# Mutating a minibinder against an Lrp/AsnC family regulator

The target is an Lrp/AsnC family transcriptional regulator from Sphingomonadales.

Target sequence: MDSIDRIDRKILAVLQRDGRITNAALAEEVALSPSACLARVRRLEEVGIITGYRADVAVERLRPALIIYGEVTLKRHLPEDFRALESMFAADARVLEAAEISGKSDYLVKVLVTDMAEWRDLTAEWTAGPWQIERVSSSVAMHRTKGFSGYPL

Starting binder sequence: GFESETAKVRVGEYLVEVYYQYNEETDEYIFDFLVIHYADGSGVLGATPQDQYPDRPRYSKEELLELIREQLREQGFSDADIEAVLSEIR

Modelled complex:
């Protein structure tokens, strides 16, 4: 009962493409009765394989939007410094993603700002703040060639 | 102390933005970013990567202008267009 079978994977693949698919249409696509399909979807949600449903939003059509990929290096590598920095990233909605990475930098962040002036101000706050940041290296996203569209399953 | 400055210059189909800081008391400059946009707002053509950190190099105006000139030449701007951008630096 803990394993994810072939039908579960097909359900997940379909839902990644169309999260608003009706249960009836999903059941038809994966060759299940509506009740069996619903039970599987509910189980996948309950056990945490399906973590949520979200709209995919073309933010650039709504507001000025500039994506920055930043690499953040800390002056020192103490647990309280990592924790404080991660809390700051989590609290700022402009930080879309943050990951601790291997290599010369400590974090890779993806940030949405209105323009480069906002990015300048944000990085000034980061480097002047209590988070012990040594350096922020910036790469401006020039063109979005591929967005996230789901995992291969 | 240092105050943030921005020079924005339309050059043909592009918008060139230079972000820097100027200290009127010391006549020193800090270079932040150079960004080139398509003037119609459709995207970014190029940007200089720049490390941000607390104790950054100070430049004279002449040194700042040469940094900007070098970057714009690498992007293929004409000397006339480059000088138009440089003339907007405080």
């Amino acid at each position: 009962m803990d394993s994810i079978d072939r039908i579960d994977r097909k359900i997940l693949a379909v839902l990644q493409r169309d999260g608003r698919i009706t249960n009836a249409a999903l059941a038809e696509e994966v060759a299940l009765s509506p009740s069996a399909c619903l039970a599987r979807v509910r189980r996948l949600e309950e056990v945490g394989i399906i973590t949520g449903y979200r709209a995919d939003v073309a933010v650039e059509r709504l507001r000025p939007a500039l994506i920055i990929y930043g690499e953040v290096t800390l002056k020192r590598h103490l647990p309280e410094d990592f924790r404080a920095l991660e809390s700051m990233f989590a609290a700022d909605a402009r930080v879309l993603e943050a990951a601790e990475i291997s290599g010369k930098s400590d974090y890779l962040v993806k940030v949405l700002v209105t323009d480069m002036a906002e990015w300048r101000d944000l990085t000034a706050e980061w480097t002047a703040g209590p988070w012990q940041i040594e350096r922020v290296s910036s790469s401006v996203a020039m063109h979005r060639t591929k967005g996230f569209s789901g995992y291969p399953l | 102390g240092f105050e943030s400055e921005t020079a924005k210059v339309r050059v043909g189909e592009y918008l060139v933005e230079v972000y820097y800081q100027y200290n009127e008391e010391t006549d020193e400059y800090i270079f932040d970013f150079l960004v080139i946009h398509y003037a119609d707002g459709s995207g970014v053509l190029g940007a200089t990567p720049q490390d941000q950190y607390p104790d950054r190099p100070r430049y004279s105006k002449e040194e700042l202008l040469e940094l900007i000139r070098e970057q714009l030449r690498e992007q293929g701007f004409s000397d006339a267009d480059i000088e138009a951008v440089l003339s907007e630096i405080r």

All structures and mutation effects here are inferred from computer predictions, not measured.

## Round 1: Phe33→Leu

Would Phe33→Leu strengthen the binder's grip?

Prediction: No, it weakens it. On binder strand 3, Phe33 rests against the target's helical Met116, Trp119 and Arg120. With leucine, no reliable complex emerges, perhaps because the smaller side chain covers this patch poorly.

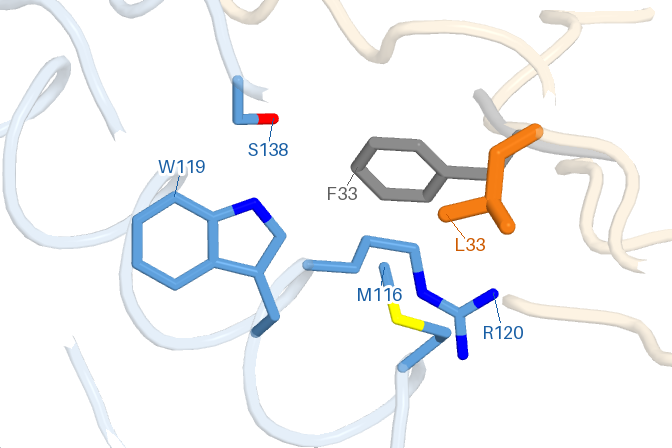
Phe33→Leu, old side chain gray and new orange, with target Met116, Trp119, Arg120 and Ser138 in blue. Only one of the repeated predictions is pictured each time, with dashes for its possible hydrogen bonds; the text counts only contacts that most of the models share.

## Round 2: Phe33→Trp

How does Phe33→Trp change affinity?

Prediction: It probably changes little. Tryptophan meets the same target residues as phenylalanine, suggesting that either aromatic ring serves. Contacts shift elsewhere without net benefit, so Phe33 stays.

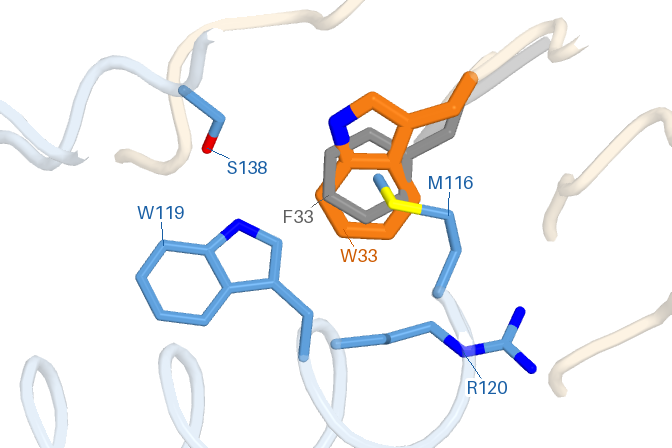
Phe33→Trp with target Met116, Trp119, Arg120 and Ser138.

## Round 3: Tyr19→Trp

Does Tyr19→Trp give better affinity than the working design has?

Prediction: No, poorer affinity. Tyr19, on binder strand 2, lies against target Met116, Ala117 and Arg120. Tryptophan leaves the binder's placement uncertain and may be too bulky here.

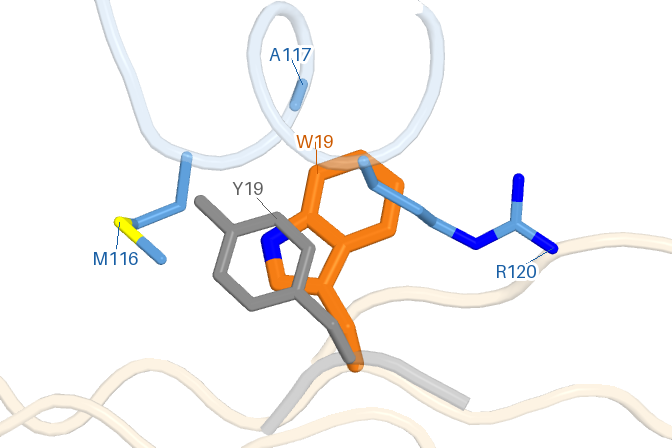
Tyr19→Trp with target Met116, Ala117 and Arg120.

## Round 4: Asp32→Ser

Is Asp32→Ser worth synthesizing for tighter binding?

Prediction: No, it probably binds worse. Asp32, on binder strand 3, forms a salt bridge with target Arg120. Neutral serine cannot, which may explain why the variant does not dock convincingly.

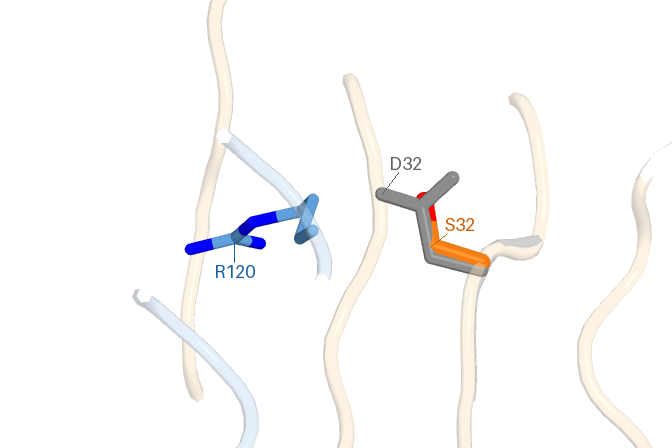
Asp32→Ser overlaid on the earlier pose, with target Arg120.

## Round 5: Ser4→Arg/Leu45→Val

Could Ser4→Arg/Leu45→Val boost binding?

Prediction: No, it likely reduces it. Ser4 on binder strand 1 grazes target Arg120, and Leu45 on strand 4 grazes target Met142. The variant has no dependable placement, and these faint contacts cannot tell us which mutation is responsible.

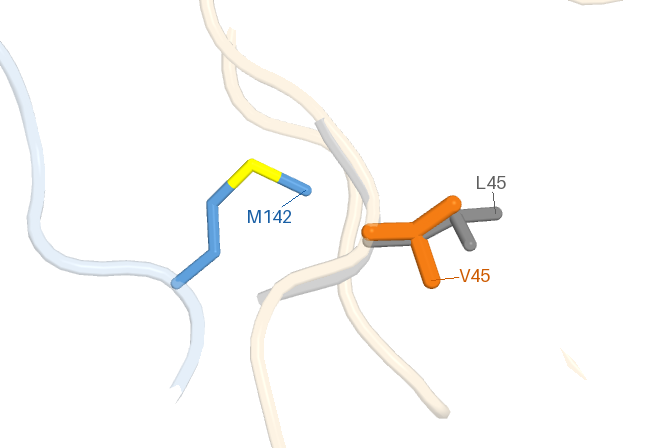
Leu45→Val overlaid on the earlier pose, with target Met142.

## Round 6: Asp32→Gln

Would Asp32→Gln tighten the grip?

Prediction: No, it loosens it. Glutamine can hydrogen-bond but cannot replace the salt bridge to target Arg120, and the complex becomes uncertain. Together with serine, it suggests that the negative charge matters.

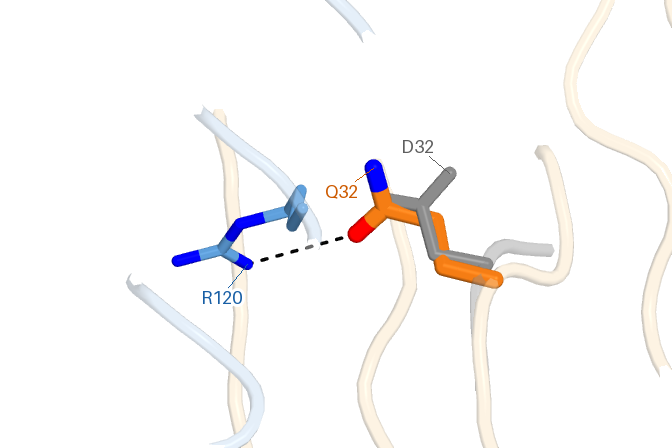
Asp32→Gln with target Arg120.

## Round 7: Leu45→Pro

What does Leu45→Pro do to affinity?

Prediction: It probably lowers it. Binder Leu45 only brushes target Met142, yet proline leaves no clear binding mode. Lacking a backbone NH, proline may distort strand 4.

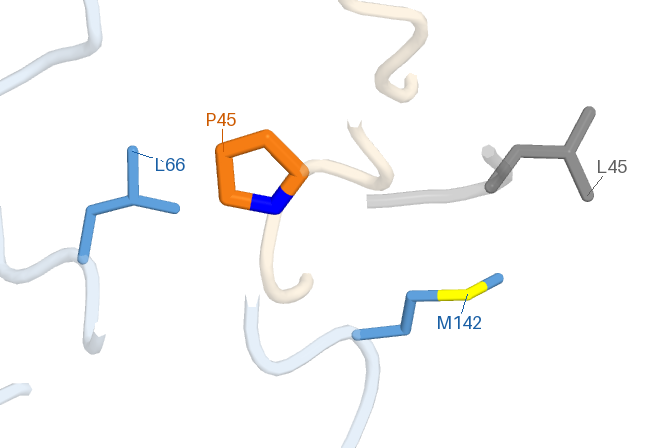
Leu45→Pro overlaid on the earlier pose, with target Leu66 and Met142.

## Round 8: Gln52→Trp

Does Gln52→Trp improve on the working design's affinity?

Prediction: Yes, affinity is better. This binder loop residue keeps its backbone hydrogen bond with target Val136 while trading target Thr123 for Thr127 and Glu134. The broad ring plausibly covers more surface. Binder Gln50 also gains hydrogen bonds to target Trp119 and Ser138, although binder Asp32, Phe33 and Asp51 lose some packing. Trp52 joins the working design.

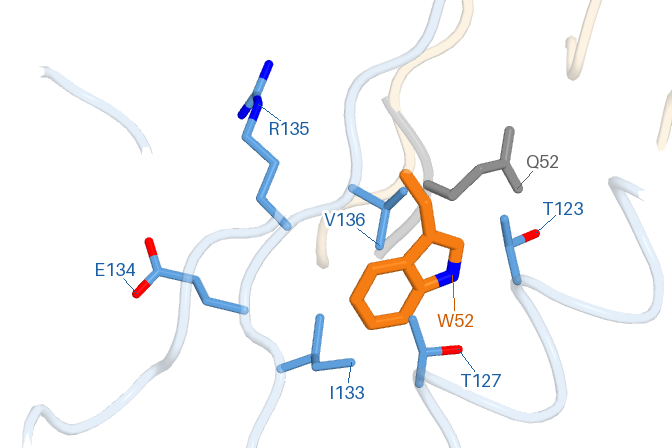
Gln52→Trp with target Thr123, Thr127, Glu134 and Val136.

## Round 9: Tyr19→Ser/Pro54→Ala

Is Tyr19→Ser/Pro54→Ala worth making for a tighter complex?

Prediction: No, it probably binds worse. No trustworthy arrangement is found. Serine removes the ring lying against target Met116, Ala117 and Arg120, whereas binder loop residue Pro54 only skims target Glu134. The lost ring is the likelier cause, but neither mutation is tested alone.

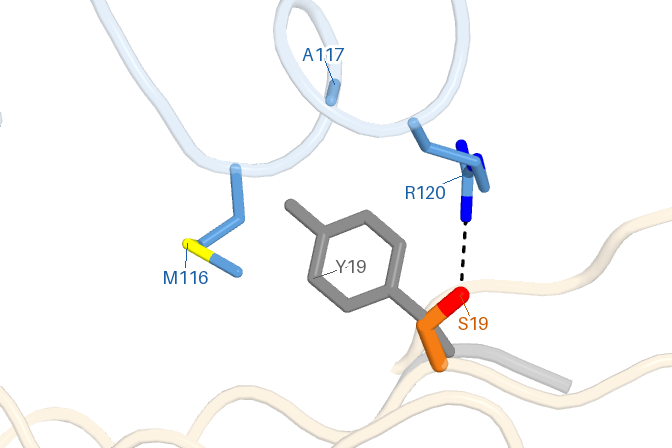
Tyr19→Ser with target Met116, Ala117 and Arg120.

## Round 10: Tyr53→Lys

Could Tyr53→Lys enhance binding?

Prediction: No, binding likely falls. Binder loop residue Tyr53 leans on target Arg135. Lysine swaps the ring for a positive charge that may repel the arginine, and the docking becomes doubtful.

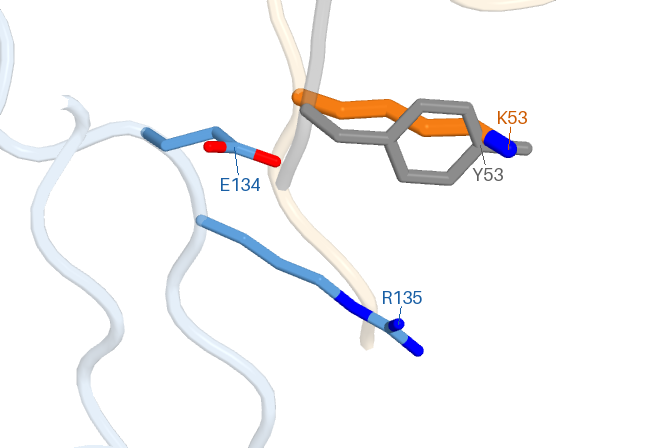
Tyr53→Lys with target Glu134 and Arg135.

## Round 11: Glu17→Lys

Would Glu17→Lys strengthen the binder's hold?

Prediction: No, it weakens it greatly. Glu17, on binder strand 2, has no consistent target partner, yet the variant cannot be placed reliably. Contacts do not explain this; reversing the charge might disturb the fold or longer-range electrostatics.

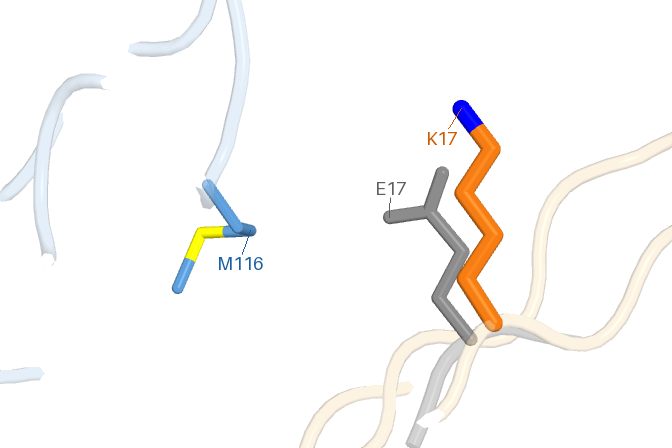
Glu17→Lys with target Met116.

## Round 12: His37→Phe

How does His37→Phe affect affinity?

Prediction: It probably raises it. His37, on binder strand 3, makes no lasting target contact, while phenylalanine reaches target Leu66. A nonpolar ring likely suits that leucine better. Binder Asp51 also regains its packing against target Arg135. Phe37 is carried forward.

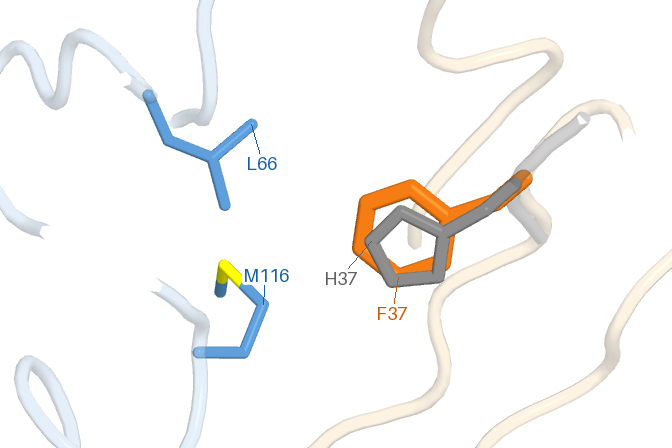
His37→Phe with target Leu66 and Met116.

## Round 13: Ser4→Pro/Pro49→Leu

Does Ser4→Pro/Pro49→Leu bind more tightly than the working design?

Prediction: Yes, far more tightly. Binder position 4 still only grazes target Arg120. On strand 4, Pro49 scarcely reaches target Ser138, but leucine nestles among target Met116, Ser138, Ser139 and Val140, apparently filling a partly hydrophobic gap between helix and strand.

Binder Tyr20 gains a backbone hydrogen bond to target Arg120, and binder Asp32 and Phe33 recover their packing, while binder Gln50 loses a backbone hydrogen bond with target Ser138. The contacts point toward Leu49, though its effect is not isolated. Both mutations are kept.

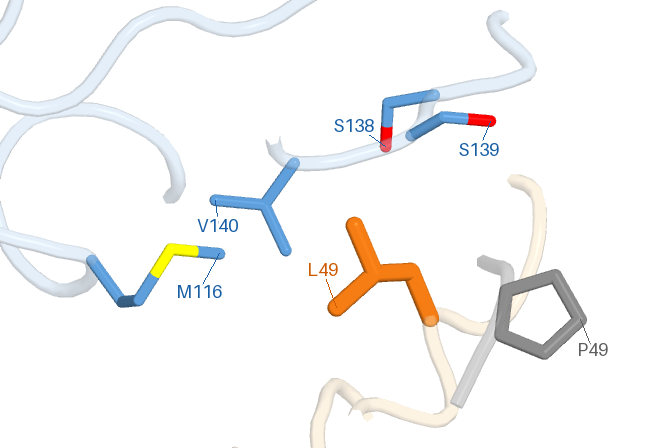
Pro49→Leu with target Met116, Ser138, Ser139 and Val140.

## Round 14: Asp51→Asn

Is Asp51→Asn worth synthesizing to gain affinity?

Prediction: No, it probably binds worse. Binder loop residue Asp51 forms a salt bridge with target Arg135 and a hydrogen bond with target Ser137. Asparagine retains only packing against Ser137, and binder Trp52 replaces Tyr53 against Arg135. Since size hardly changes, the lost charge is the likely cause.

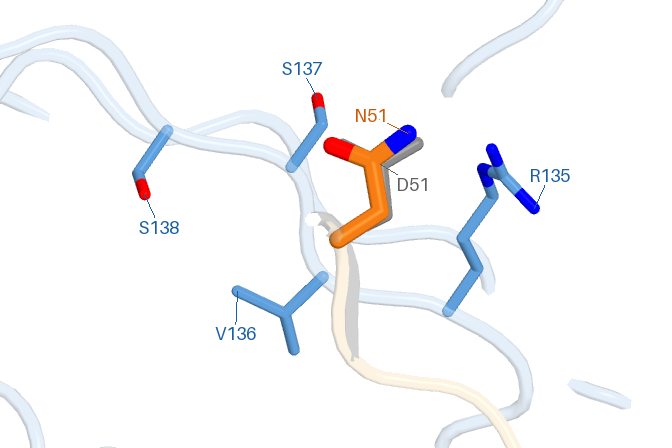
Asp51→Asn with target Arg135 through Ser138.

## Round 15: Asp51→Glu/Trp52→Tyr

Could Asp51→Glu/Trp52→Tyr boost binding?

Prediction: No, it likely reduces it. The longer glutamate keeps the salt bridge to target Arg135 but loses the hydrogen bond to Ser137. The smaller tyrosine holds target Thr127 and Val136 but gives up tryptophan's contacts with Ile133 and Glu134. Either loss could matter.

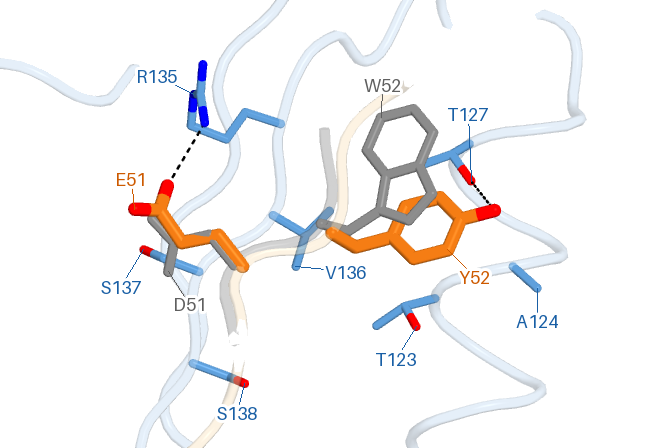
Asp51→Glu/Trp52→Tyr with target Thr127, Arg135, Val136 and Ser137.

## Round 16: Gly43→Ser

Would Gly43→Ser firm up the grip?

Prediction: No, binding stays roughly level. Binder loop residue Gly43 just brushes target Met142, and serine finds no steady partner, so little seems at stake. Gly43 stays.

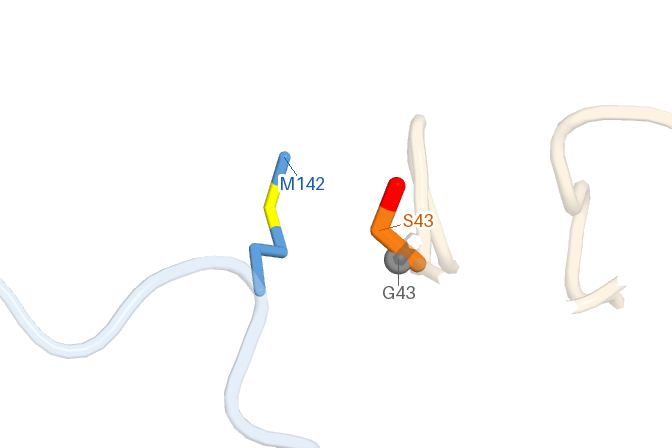
Gly43→Ser with target Met142.

## Round 17: Pro4→Ala

How does Pro4→Ala change affinity?

Prediction: It probably leaves it unchanged. Either residue on binder strand 1 merely grazes target Arg120. Proline thus seems dispensable, supporting Leu49 as the source of the gain in round 13. The working design keeps Pro4.

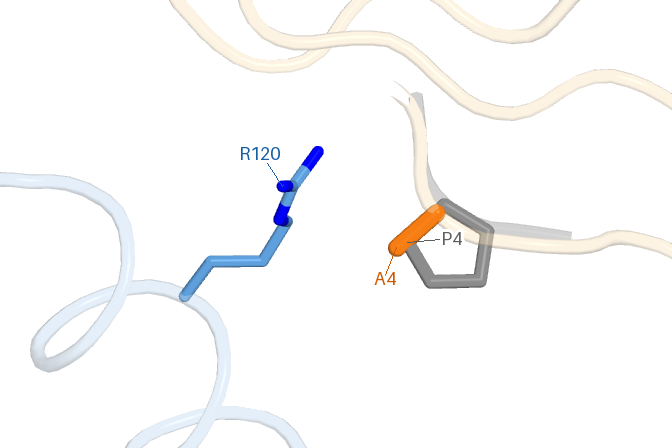
Pro4→Ala with target Arg120.

## What does this target want from a binder?

The best design carries Ser4→Pro/His37→Phe/Pro49→Leu/Gln52→Trp. Its interface is modelled with confidence, and it is predicted to bind far better than the start.

Final sequence: GFEPETAKVRVGEYLVEVYYQYNEETDEYIFDFLVIFYADGSGVLGATLQDWYPDRPRYSKEELLELIREQLREQGFSDADIEAVLSEIR

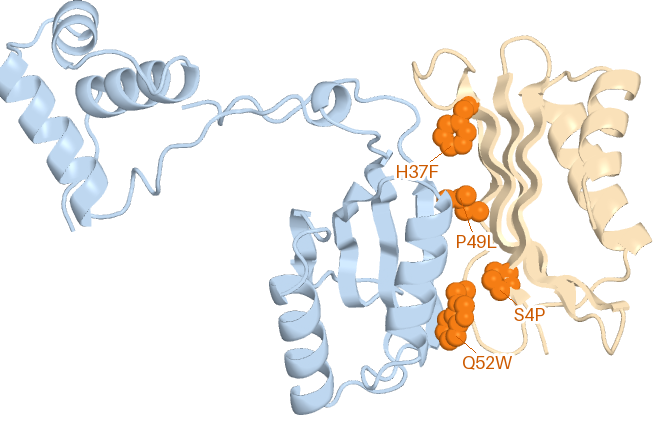
The final complex, target pale blue and binder pale orange, with side chains that differ from the start as orange spheres.

Against the target helix bearing Met116, Trp119 and Arg120, the predictions favor tyrosine at binder position 19, phenylalanine or tryptophan at 33, and aspartate at 32 to pair with the arginine. They also favor extending hydrophobic contact, with binder Phe37 on target Leu66 and binder Leu49 between target Met116 and Val140. Binder Val35 and Val44 add packing, though neither is varied.

Along the target strand, they favor aspartate at binder position 51 for target Arg135 and Ser137, a broad tryptophan at 52, and tyrosine at 53. Backbone hydrogen bonds join binder Trp52 to target Val136 and binder Val44 to target Met142.

In the binder, the predictions argue against neutralizing Asp32 or Asp51, putting lysine at 17 or 53, shrinking Phe33 to leucine, enlarging Tyr19 to tryptophan, or placing proline at 45.